The target was a Sel1 repeat family protein from Nitrospina sp., possibly a single domain of it: MLASAPVYADDFQDGQNAYRRGEYRVAFEKFKSLAQEGNPQAQWLLSGLYARGMGVARDYVEALMWSAIAGANGVEIAIIGRDMLQKQMAPNQVNDAYKQAREWMKEFNKN

The starting binder was an antibody Fv: VH: QVQLQQPGAELVQPGTSVRLSCKASGYTFTDYHMHWVKQRPGQGLEWIGEIDPEDGETNYNEKFKTKATLTVDKSSSTAYMQLSSLTSEDSAVYYCTRALRGGLYFDYWGQGTLVTVSA VL: DIQMTQSPASLSASVGETVTITCRASGNIYFELAWYQQKQGKSPQLLVYNAIVLADGVPSRFSGSESGTQYSLKINSLQPEDFGSYYCQHDGIFLATFGSGTKLELK

Co-folded model of the target and the binder:
Amino acid sequence: MLASAPVYADDFQDGQNAYRRGEYRVAFEKFKSLAQEGNPQAQWLLSGLYARGMGVARDYVEALMWSAIAGANGVEIAIIGRDMLQKQMAPNQVNDAYKQAREWMKEFNKN
Amino acid sequence: QVQLQQPGAELVQPGTSVRLSCKASGYTFTDYHMHWVKQRPGQGLEWIGEIDPEDGETNYNEKFKTKATLTVDKSSSTAYMQLSSLTSEDSAVYYCTRALRGGLYFDYWGQGTLVTVSA
Amino acid sequence: DIQMTQSPASLSASVGETVTITCRASGNIYFELAWYQQKQGKSPQLLVYNAIVLADGVPSRFSGSESGTQYSLKINSLQPEDFGSYYCQHDGIFLATFGSGTKLELK
């Protein structure tokens, strides 16, 4: 237990450092892993990378999905980002993103 | 080096429109979002909106949604902002400024255009 | 919307003094904050980004710090060229928000 230093914390710091250096692909991979593990800050940062196309192709569906998840996890700025993202999106894309967010949260909460 | 060239001043009549220009040089124009910022004399900075020069997508501060229209001309590496229905409240310096794609921070600024709405 | 409350609105200081300017966000903005300097009659210049990272060419007497939703810009040993206005700025995905500014004047 003590010998397995918190990998979660190390990965977040690595993602932050990559982001600050402009190494956006590295930041994306770190924040995606952390977002999948439930880190609300990483969920918001991942949404931003998708919305801006930084380190990953721009994808508003993924961005909206992760901003909705982060907002549900108490990240207040993500609620603002969620609302602004859906104004840029077709209704079917918005519906798809919210469907994916609900399904992800349901599955995550089973564990 | 990166430069954003703006005309120094525009004198305009109330009720008219003006189009402000921002000519970019020293970098690949389509790699960076262009932002516009208003500053009234002796006042702070207000963000107006942004444009992605690659596809022309815009996002506006709600306060400026009906006042400002952002466009780009990729062939001349020039961003434009049209201000409509001018009033004295629009008298200000208007800056263009560059941000990395996605708008992380504003690392280069134009010198600003002073718009004066009056006789 | 996230509001940025900047203080003080103005302060007077002498060359060689150390000053601190603060900006408080109305909600969590994590490290998505920058600081700008604007000298009289000039355009703004980036000083700090990502809350704590000095921009290229910025003297080491400037430093950024963060604690919760409060962000600070510290200027050690003021130089004559440091007088002017300072702004914090949060850049969300589709909304940039500036603080109200701090005018730093020579005493």

The site was mostly helical. It offered a nonpolar surface made of Trp44, Leu45, Ile77, Ile80, Met84 and Leu85, along with Tyr19, Tyr60, Gln88 and the positively charged Arg20, Arg52 and Arg58. The binder's light chain covered most of the nonpolar surface, while acidic residues of heavy CDR-H2 met Arg58 on a target loop.

Binder residues are marked heavy or light, and unmarked residues belong to the target. Numbering is sequential along each chain. Nothing was measured in a lab: every structure was predicted, and each effect was called from the model's assessment of the interface. Each variant was built on the best design so far, the incumbent, and compared with it.

## Variant 1

The mutations were heavy L104S and light Y30H/I93L. Heavy Leu104 had rested on Tyr19, Arg52 and Met54, light Tyr30 on Gln41, Trp44 and Val75, and light Ile93 on Trp44, Gly48, Ala51 and Leu85.

By the model, the variant was less likely to bind, and the starting design stayed. No reliable pose emerged. Shrinking two packing side chains may have cost nonpolar contact, but the three mutations could not be separated.

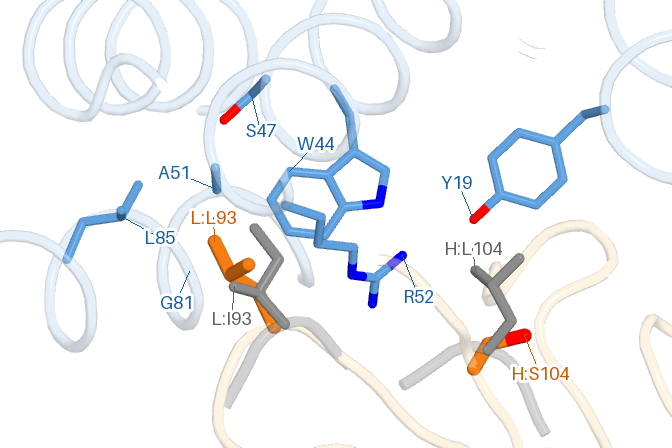
Light I93L and heavy L104S near target Tyr19, Trp44, Arg52 and Leu85, with old side chains in gray, new ones in orange and target residues in blue. Dashes in these pictures mark polar contacts in a single prediction; the discussion ignores those that don't recur across predictions.

## Variant 2

Heavy H33Y was paired with light F31I. Heavy His33 had no consistent contact with the target, whereas light Phe31, in CDR-L1, lay against Gln16, Tyr19 and Leu45.

The pair made binding less likely in the model and was dropped. The binder could not be placed with confidence, leaving open whether the added ring size in the heavy chain, the lost ring in the light chain or their combination mattered.

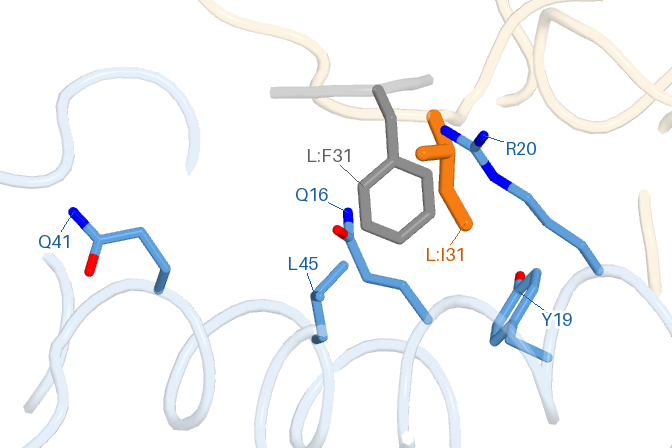
Light F31I among target Gln16, Tyr19, Arg20 and Leu45.

## Variant 3

Light F31E/I93N changed the phenylalanine that touched Gln16, Tyr19 and Leu45, and the CDR-L3 isoleucine that sat among Trp44, Gly48, Ala51 and Leu85.

The model judged this variant less likely to bind than the incumbent, and its pose was uncertain. Polar groups are costly to bury without partners, which plausibly counted against them at these largely nonpolar contacts.

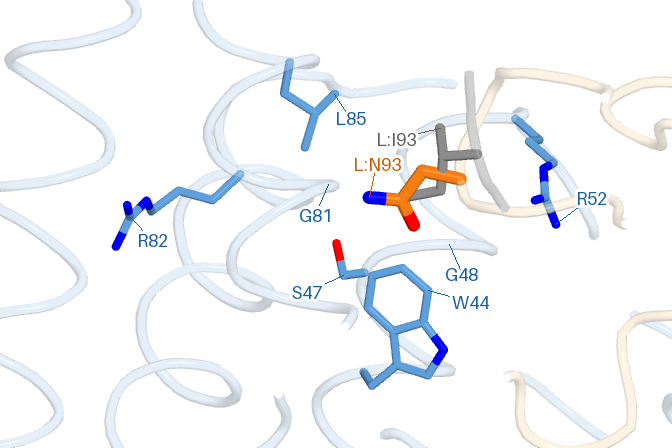
Light I93N beside target Trp44, Gly48, Arg52 and Leu85.

## Variant 4

Next came light Y49D/V53W/I93W. Light Tyr49, in the framework, had grazed Arg20, light Val53 had packed against that arginine, and light Ile93 had faced Trp44, Gly48, Ala51 and Leu85.

Binding was predicted to be less likely, so the incumbent held. There was no dependable pose to inspect. Tryptophan may have been too bulky for the space at light position 93, although either change near Arg20 could also have contributed.

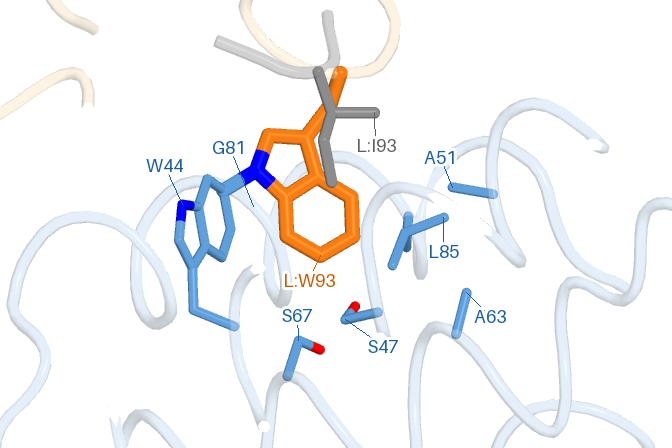
Light I93W with target Trp44, Ala51, Gly81 and Leu85.

## Variant 5

Light Y30S/F94L replaced two aromatic residues. Light Tyr30 had covered Gln41, Trp44 and Val75, and light Phe94 had reached Tyr60, Met84, Leu85 and Gln88.

This variant came out less likely to bind, by the model, and was set aside. Its placement was unresolved. One or both rings probably supplied contact area that smaller side chains could not match.

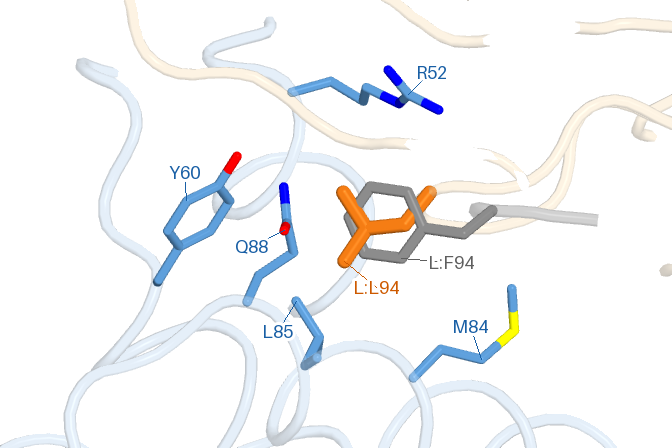
Light F94L near target Tyr60, Met84, Leu85 and Gln88.

## Variant 6

Light I52N/I93L altered two isoleucines. Light Ile52, in CDR-L2, had leaned on Arg20, and light Ile93 on Trp44, Gly48, Ala51 and Leu85.

The model rated the variant more likely to bind, and it became the incumbent. Light Asn52 kept the packing against Arg20 and added a hydrogen bond to it, while light Leu93 lay against Ala51, Arg52 and Leu85. An amide can accept a hydrogen bond from arginine, a likely benefit, though neither mutation was tested alone. Light I93L had also appeared in variant 1, so that loss seemed to depend on its companions.

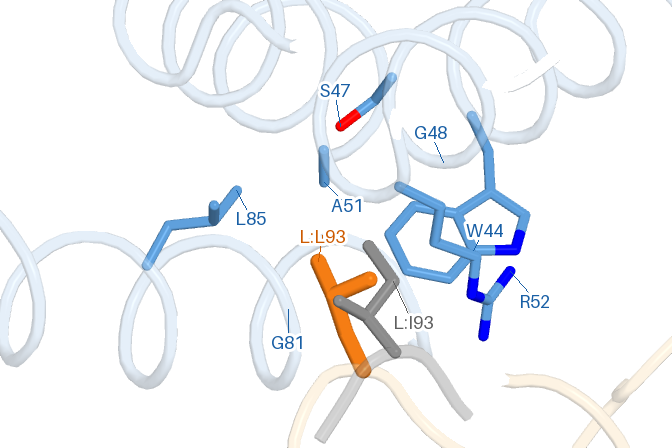
Light I93L among target Trp44, Ala51, Arg52 and Leu85.

## Variant 7

The mutations were heavy T58D/N59D/L104M. In the incumbent, heavy Thr58 brushed Gln88, heavy Asn59 hydrogen-bonded to it, and heavy Leu104 touched Arg52.

The result was less likely to bind, according to the model, and was not kept. Heavy Asp59 preserved the bond to Gln88, but heavy Asp58 and heavy Met104 made no lasting target contact. Adding two negative charges that gained no salt bridge may have been unfavorable.

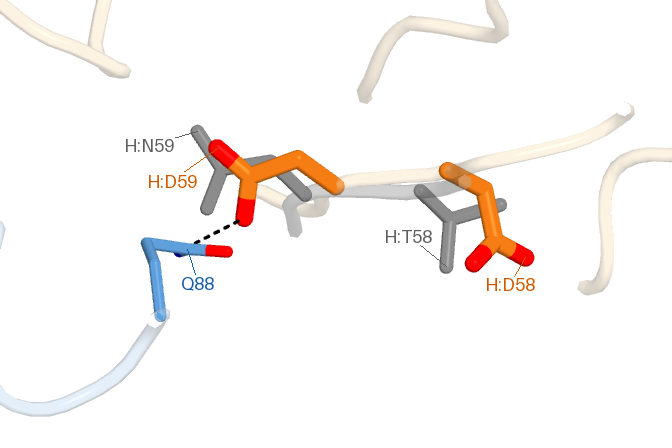
Heavy T58D/N59D next to target Gln88.

## Variant 8

Heavy G102S was combined with light F31L. Heavy Gly102, in CDR-H3, had only skimmed Arg52 and Met54, and light Phe31 still lay on Gln16, Tyr19 and Leu45.

The model found binding far less likely, and the incumbent remained. No trustworthy pose was obtained. Glycine allows backbone shapes that serine disfavors, so CDR-H3 may have been disturbed, but an effect of the new leucine could not be excluded.

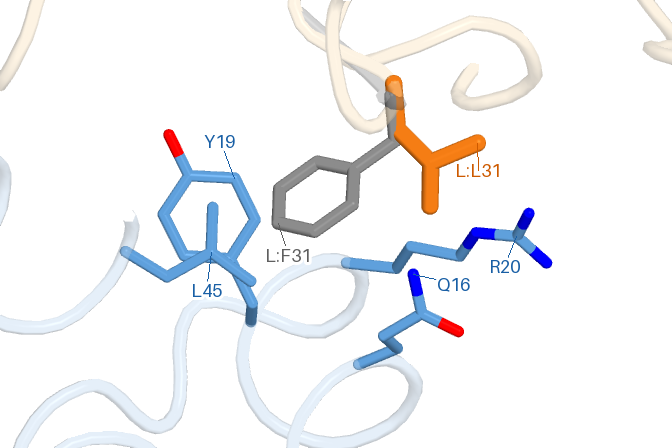
Light F31L beside target Gln16, Tyr19, Arg20 and Leu45.

## Variant 9

This variant carried heavy R101L and light N28G/V53G. Heavy Arg101 had marginal contact with Tyr24, as did light Asn28 with Ile77, while light Val53 packed against Arg20.

By the model it was far less likely to bind, and it was discarded without a settled pose. The modest contacts at stake did not readily explain so large a loss. The two glycines may have loosened the light chain loops.

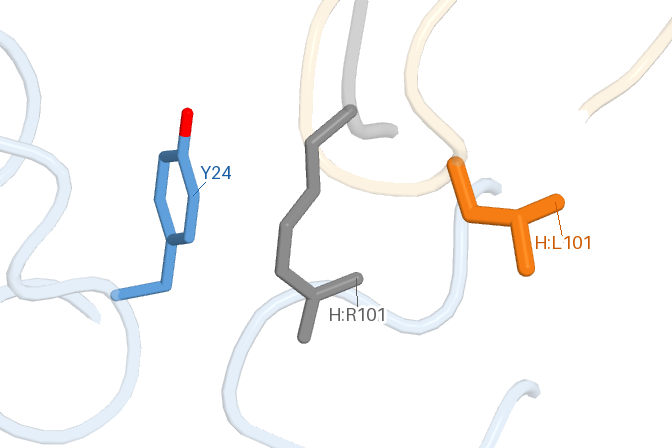
Heavy R101L near target Tyr24, with the variant laid onto the incumbent's pose.

## Variant 10

Light F31I/D91H changed CDR-L1 and CDR-L3. Light Phe31 had contacted Gln16, Tyr19 and Leu45, and light Asp91 had made a backbone hydrogen bond to Arg52.

Binding became more likely in the model, and this variant took over as incumbent. Light Ile31 packed against Arg20, light His91 retained the backbone bond, and light Tyr30 picked up Leu45. The smaller residue may have let its tyrosine neighbor settle closer. Since light F31I had been part of a loss in variant 2, any benefit from it could have depended on context, and the gain might instead have come from light D91H.

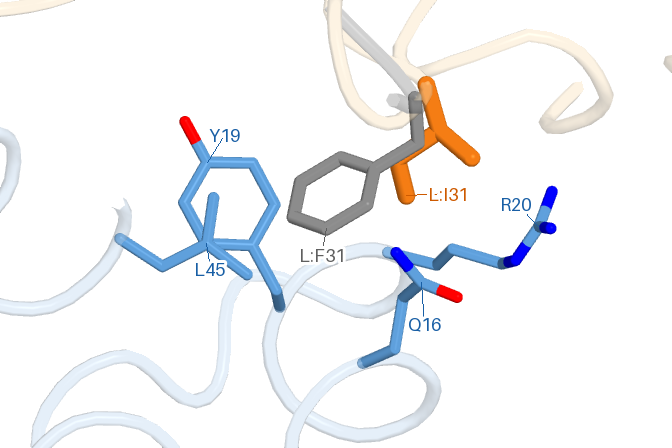
Light F31I with target Gln16, Tyr19, Arg20 and Leu45.

## Variant 11

Light N28W/I31D put both mutations in CDR-L1. Light Asn28 had just reached Ile77, and light Ile31 had rested on Arg20.

The variant was far less likely to bind, by the model, and was rejected. It had no credible pose. Although aspartate could in principle pair with Arg20, both variants with an acid at light position 31 had now lost, suggesting a need for nonpolar packing there. The bulky tryptophan was another possible cause.

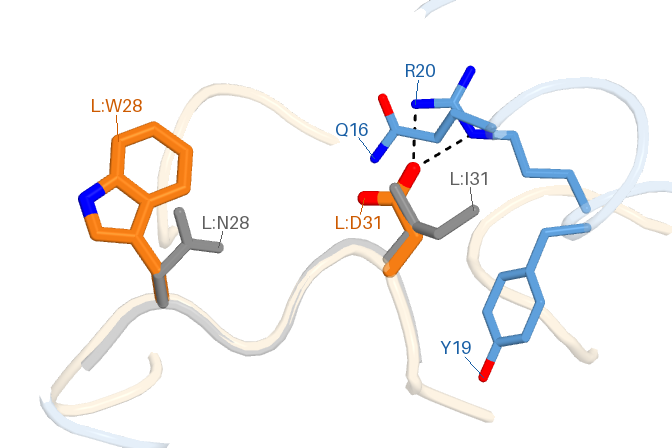
Light N28W/I31D, shown with target Gln16, Tyr19 and Arg20.

## Variant 12

Heavy L104Q came with light N52Y. Heavy Leu104 had touched Tyr19 and Arg52, and light Asn52 had both packed against Arg20 and hydrogen-bonded to it.

The predicted likelihood of binding fell sharply, leaving the incumbent in place. The complex was too uncertain to read. Tyrosine may have been too large to reproduce the asparagine's fit against Arg20, though the glutamine's share was unknown.

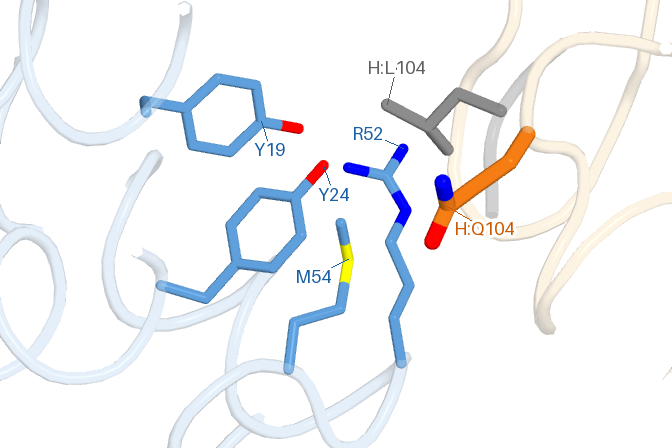
Heavy L104Q near target Tyr19, Tyr24, Arg52 and Met54, with the variant overlaid on the incumbent's pose.

## Variant 13

The mutations were heavy L104K and light F94Y. Heavy Leu104 had lain against Tyr19 and Arg52, and light Phe94 against Tyr60, Met84, Leu85 and Gln88.

The model considered the variant about as likely to bind as the incumbent, which was retained. Heavy Lys104 had no stable target contact, and light Tyr94 packed against Gly81, Met84 and Leu85. Heavy Glu57 lost its salt bridge to Arg58, light Ile2 its packing on Ile80, and light Asn50 its packing on Arg20. Unless the effects cancelled, the heavy chain leucine appeared dispensable and either ring served at light position 94.

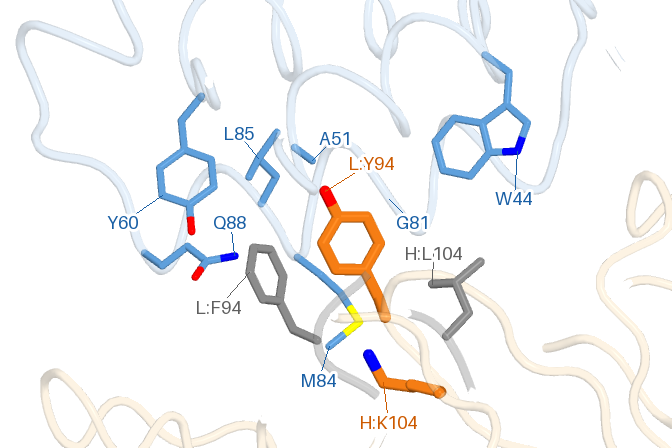
Light F94Y and heavy L104K with target Tyr60, Gly81, Met84, Leu85 and Gln88.

## Variant 14

Light E32M/N50T/L93K involved all three light chain CDRs. Light Glu32 had formed a salt bridge with Arg52 and both touched and hydrogen-bonded to Tyr19. Light Asn50 had packed against Tyr19 and Arg20 and hydrogen-bonded to their backbone. Light Leu93 had sat among Trp44, Ala51, Arg52, Gly81 and Leu85.

Together these made binding far less likely, by the model, and none was kept. No firm pose remained. Methionine could not form the salt bridge, and lysine brought positive charge to a largely nonpolar spot beside Arg52. Either was a plausible cause, as was disruption of the asparagine's bonds.

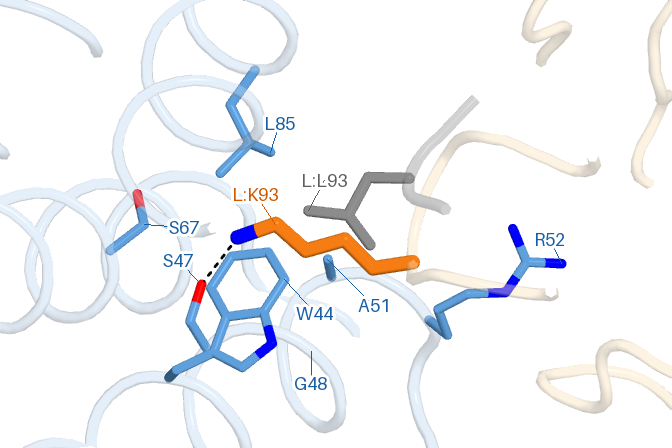
Light L93K among target Trp44, Ala51, Arg52 and Leu85.

## Variant 15

This variant carried light Y30K/Y49W/N50S. Light Tyr30 had spanned Gln41, Trp44, Leu45, Val75 and Ile77, light Tyr49 had grazed Arg20, and light Asn50 had held Tyr19 and Arg20 through packing and hydrogen bonds.

The model rated it far less likely to bind, and the incumbent stood. Its docking was unresolved. Every replacement of light Tyr30 or light Asn50 had accompanied a loss, suggesting that both mattered, although neither was changed alone.

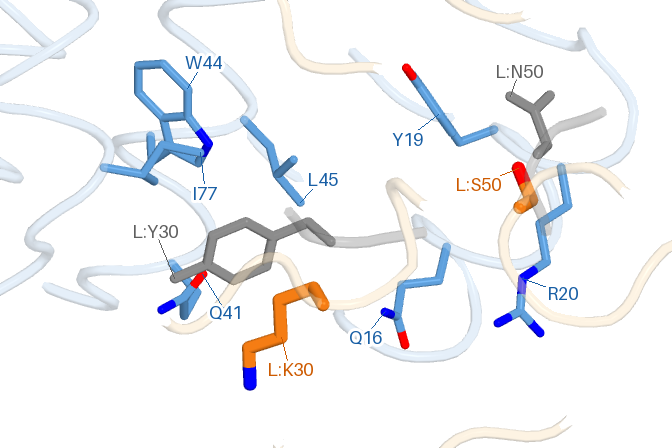
Light Y30K/N50S near target Tyr19, Arg20, Gln41, Trp44 and Leu45.

## Variant 16

Heavy E57L/L104P was combined with light G92L. Heavy Glu57 had formed a salt bridge with Arg58, heavy Leu104 had touched Tyr19 and Arg52, and light Gly92 had scarcely met Arg52.

By the model, this variant was more likely to bind, and it replaced the incumbent. Light Leu92 packed against Trp44, Ile77, Ile80 and Met84. Heavy Leu57 lay on Arg58 and Tyr60, heavy Asp55 regained a salt bridge to Arg58, and heavy Pro104 only brushed Arg52. Light His91 lost its backbone bond to Arg52, and light Phe94 lost Tyr60 and Leu85. The new nonpolar packing probably outweighed those losses, but no single mutation could be credited.

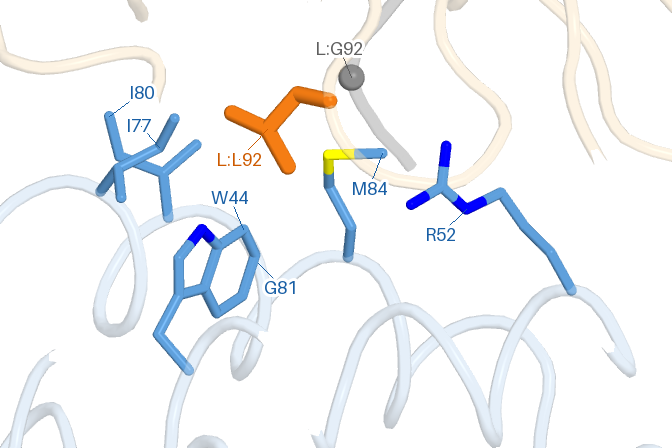
Light G92L with target Trp44, Arg52, Ile77, Ile80 and Met84.

## The final design

Variant 16 was the best design overall: VH: QVQLQQPGAELVQPGTSVRLSCKASGYTFTDYHMHWVKQRPGQGLEWIGEIDPEDGLTNYNEKFKTKATLTVDKSSSTAYMQLSSLTSEDSAVYYCTRALRGGPYFDYWGQGTLVTVSA VL: DIQMTQSPASLSASVGETVTITCRASGNIYIELAWYQQKQGKSPQLLVYNANVLADGVPSRFSGSESGTQYSLKINSLQPEDFGSYYCQHHLLFLATFGSGTKLELK

It carried heavy E57L/L104P and light F31I/I52N/D91H/G92L/I93L. The model rated it far more likely to bind than the starting design, with moderate confidence in the predicted interface.

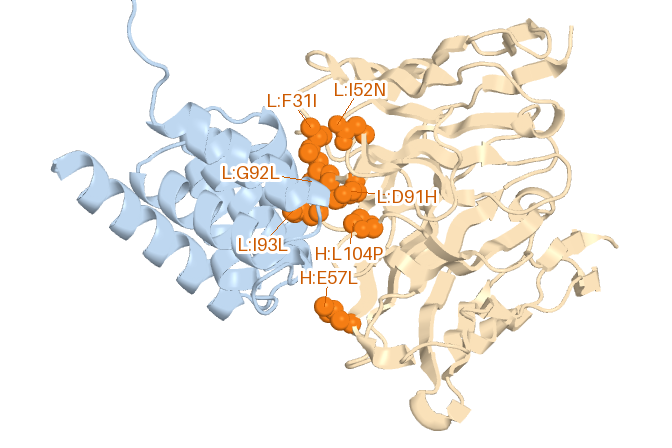
The whole final complex, with the target in pale blue, the binder in pale orange and side chains that differ from the start as orange spheres.

## What the target wanted

Because mutations always came in groups, the preferences at single positions were inferences. The predictions favored nonpolar coverage of Trp44, Ile77, Ile80, Met84 and Leu85, with leucines at light positions 92 and 93 and an aromatic ring at light 94, supported by light Ile2 and light Leu95. In CDR-L1 they favored tyrosine at light 30 and a nonpolar residue such as isoleucine at light 31.

Around that core, they favored matched polar partners: light Glu32 for Tyr19 and Arg52, light Asn50 for Tyr19 and Arg20, and light Asn52 for Arg20. That arginine also met light Val53 and formed a salt bridge with light Glu66. With heavy Asp52 and heavy Asp55 paired to Arg58, heavy position 57 could be nonpolar, and close packing at heavy 104 appeared unnecessary.

The predictions went against variants that put polar, charged or very bulky residues at light 93, acids at light 31 or extra acids at heavy 58 and 59. They also disfavored those that replaced light Tyr30, removed the ring at light 94, added glycines to the light chain loops or gave up the polar side chains at light 32, 50 and 52.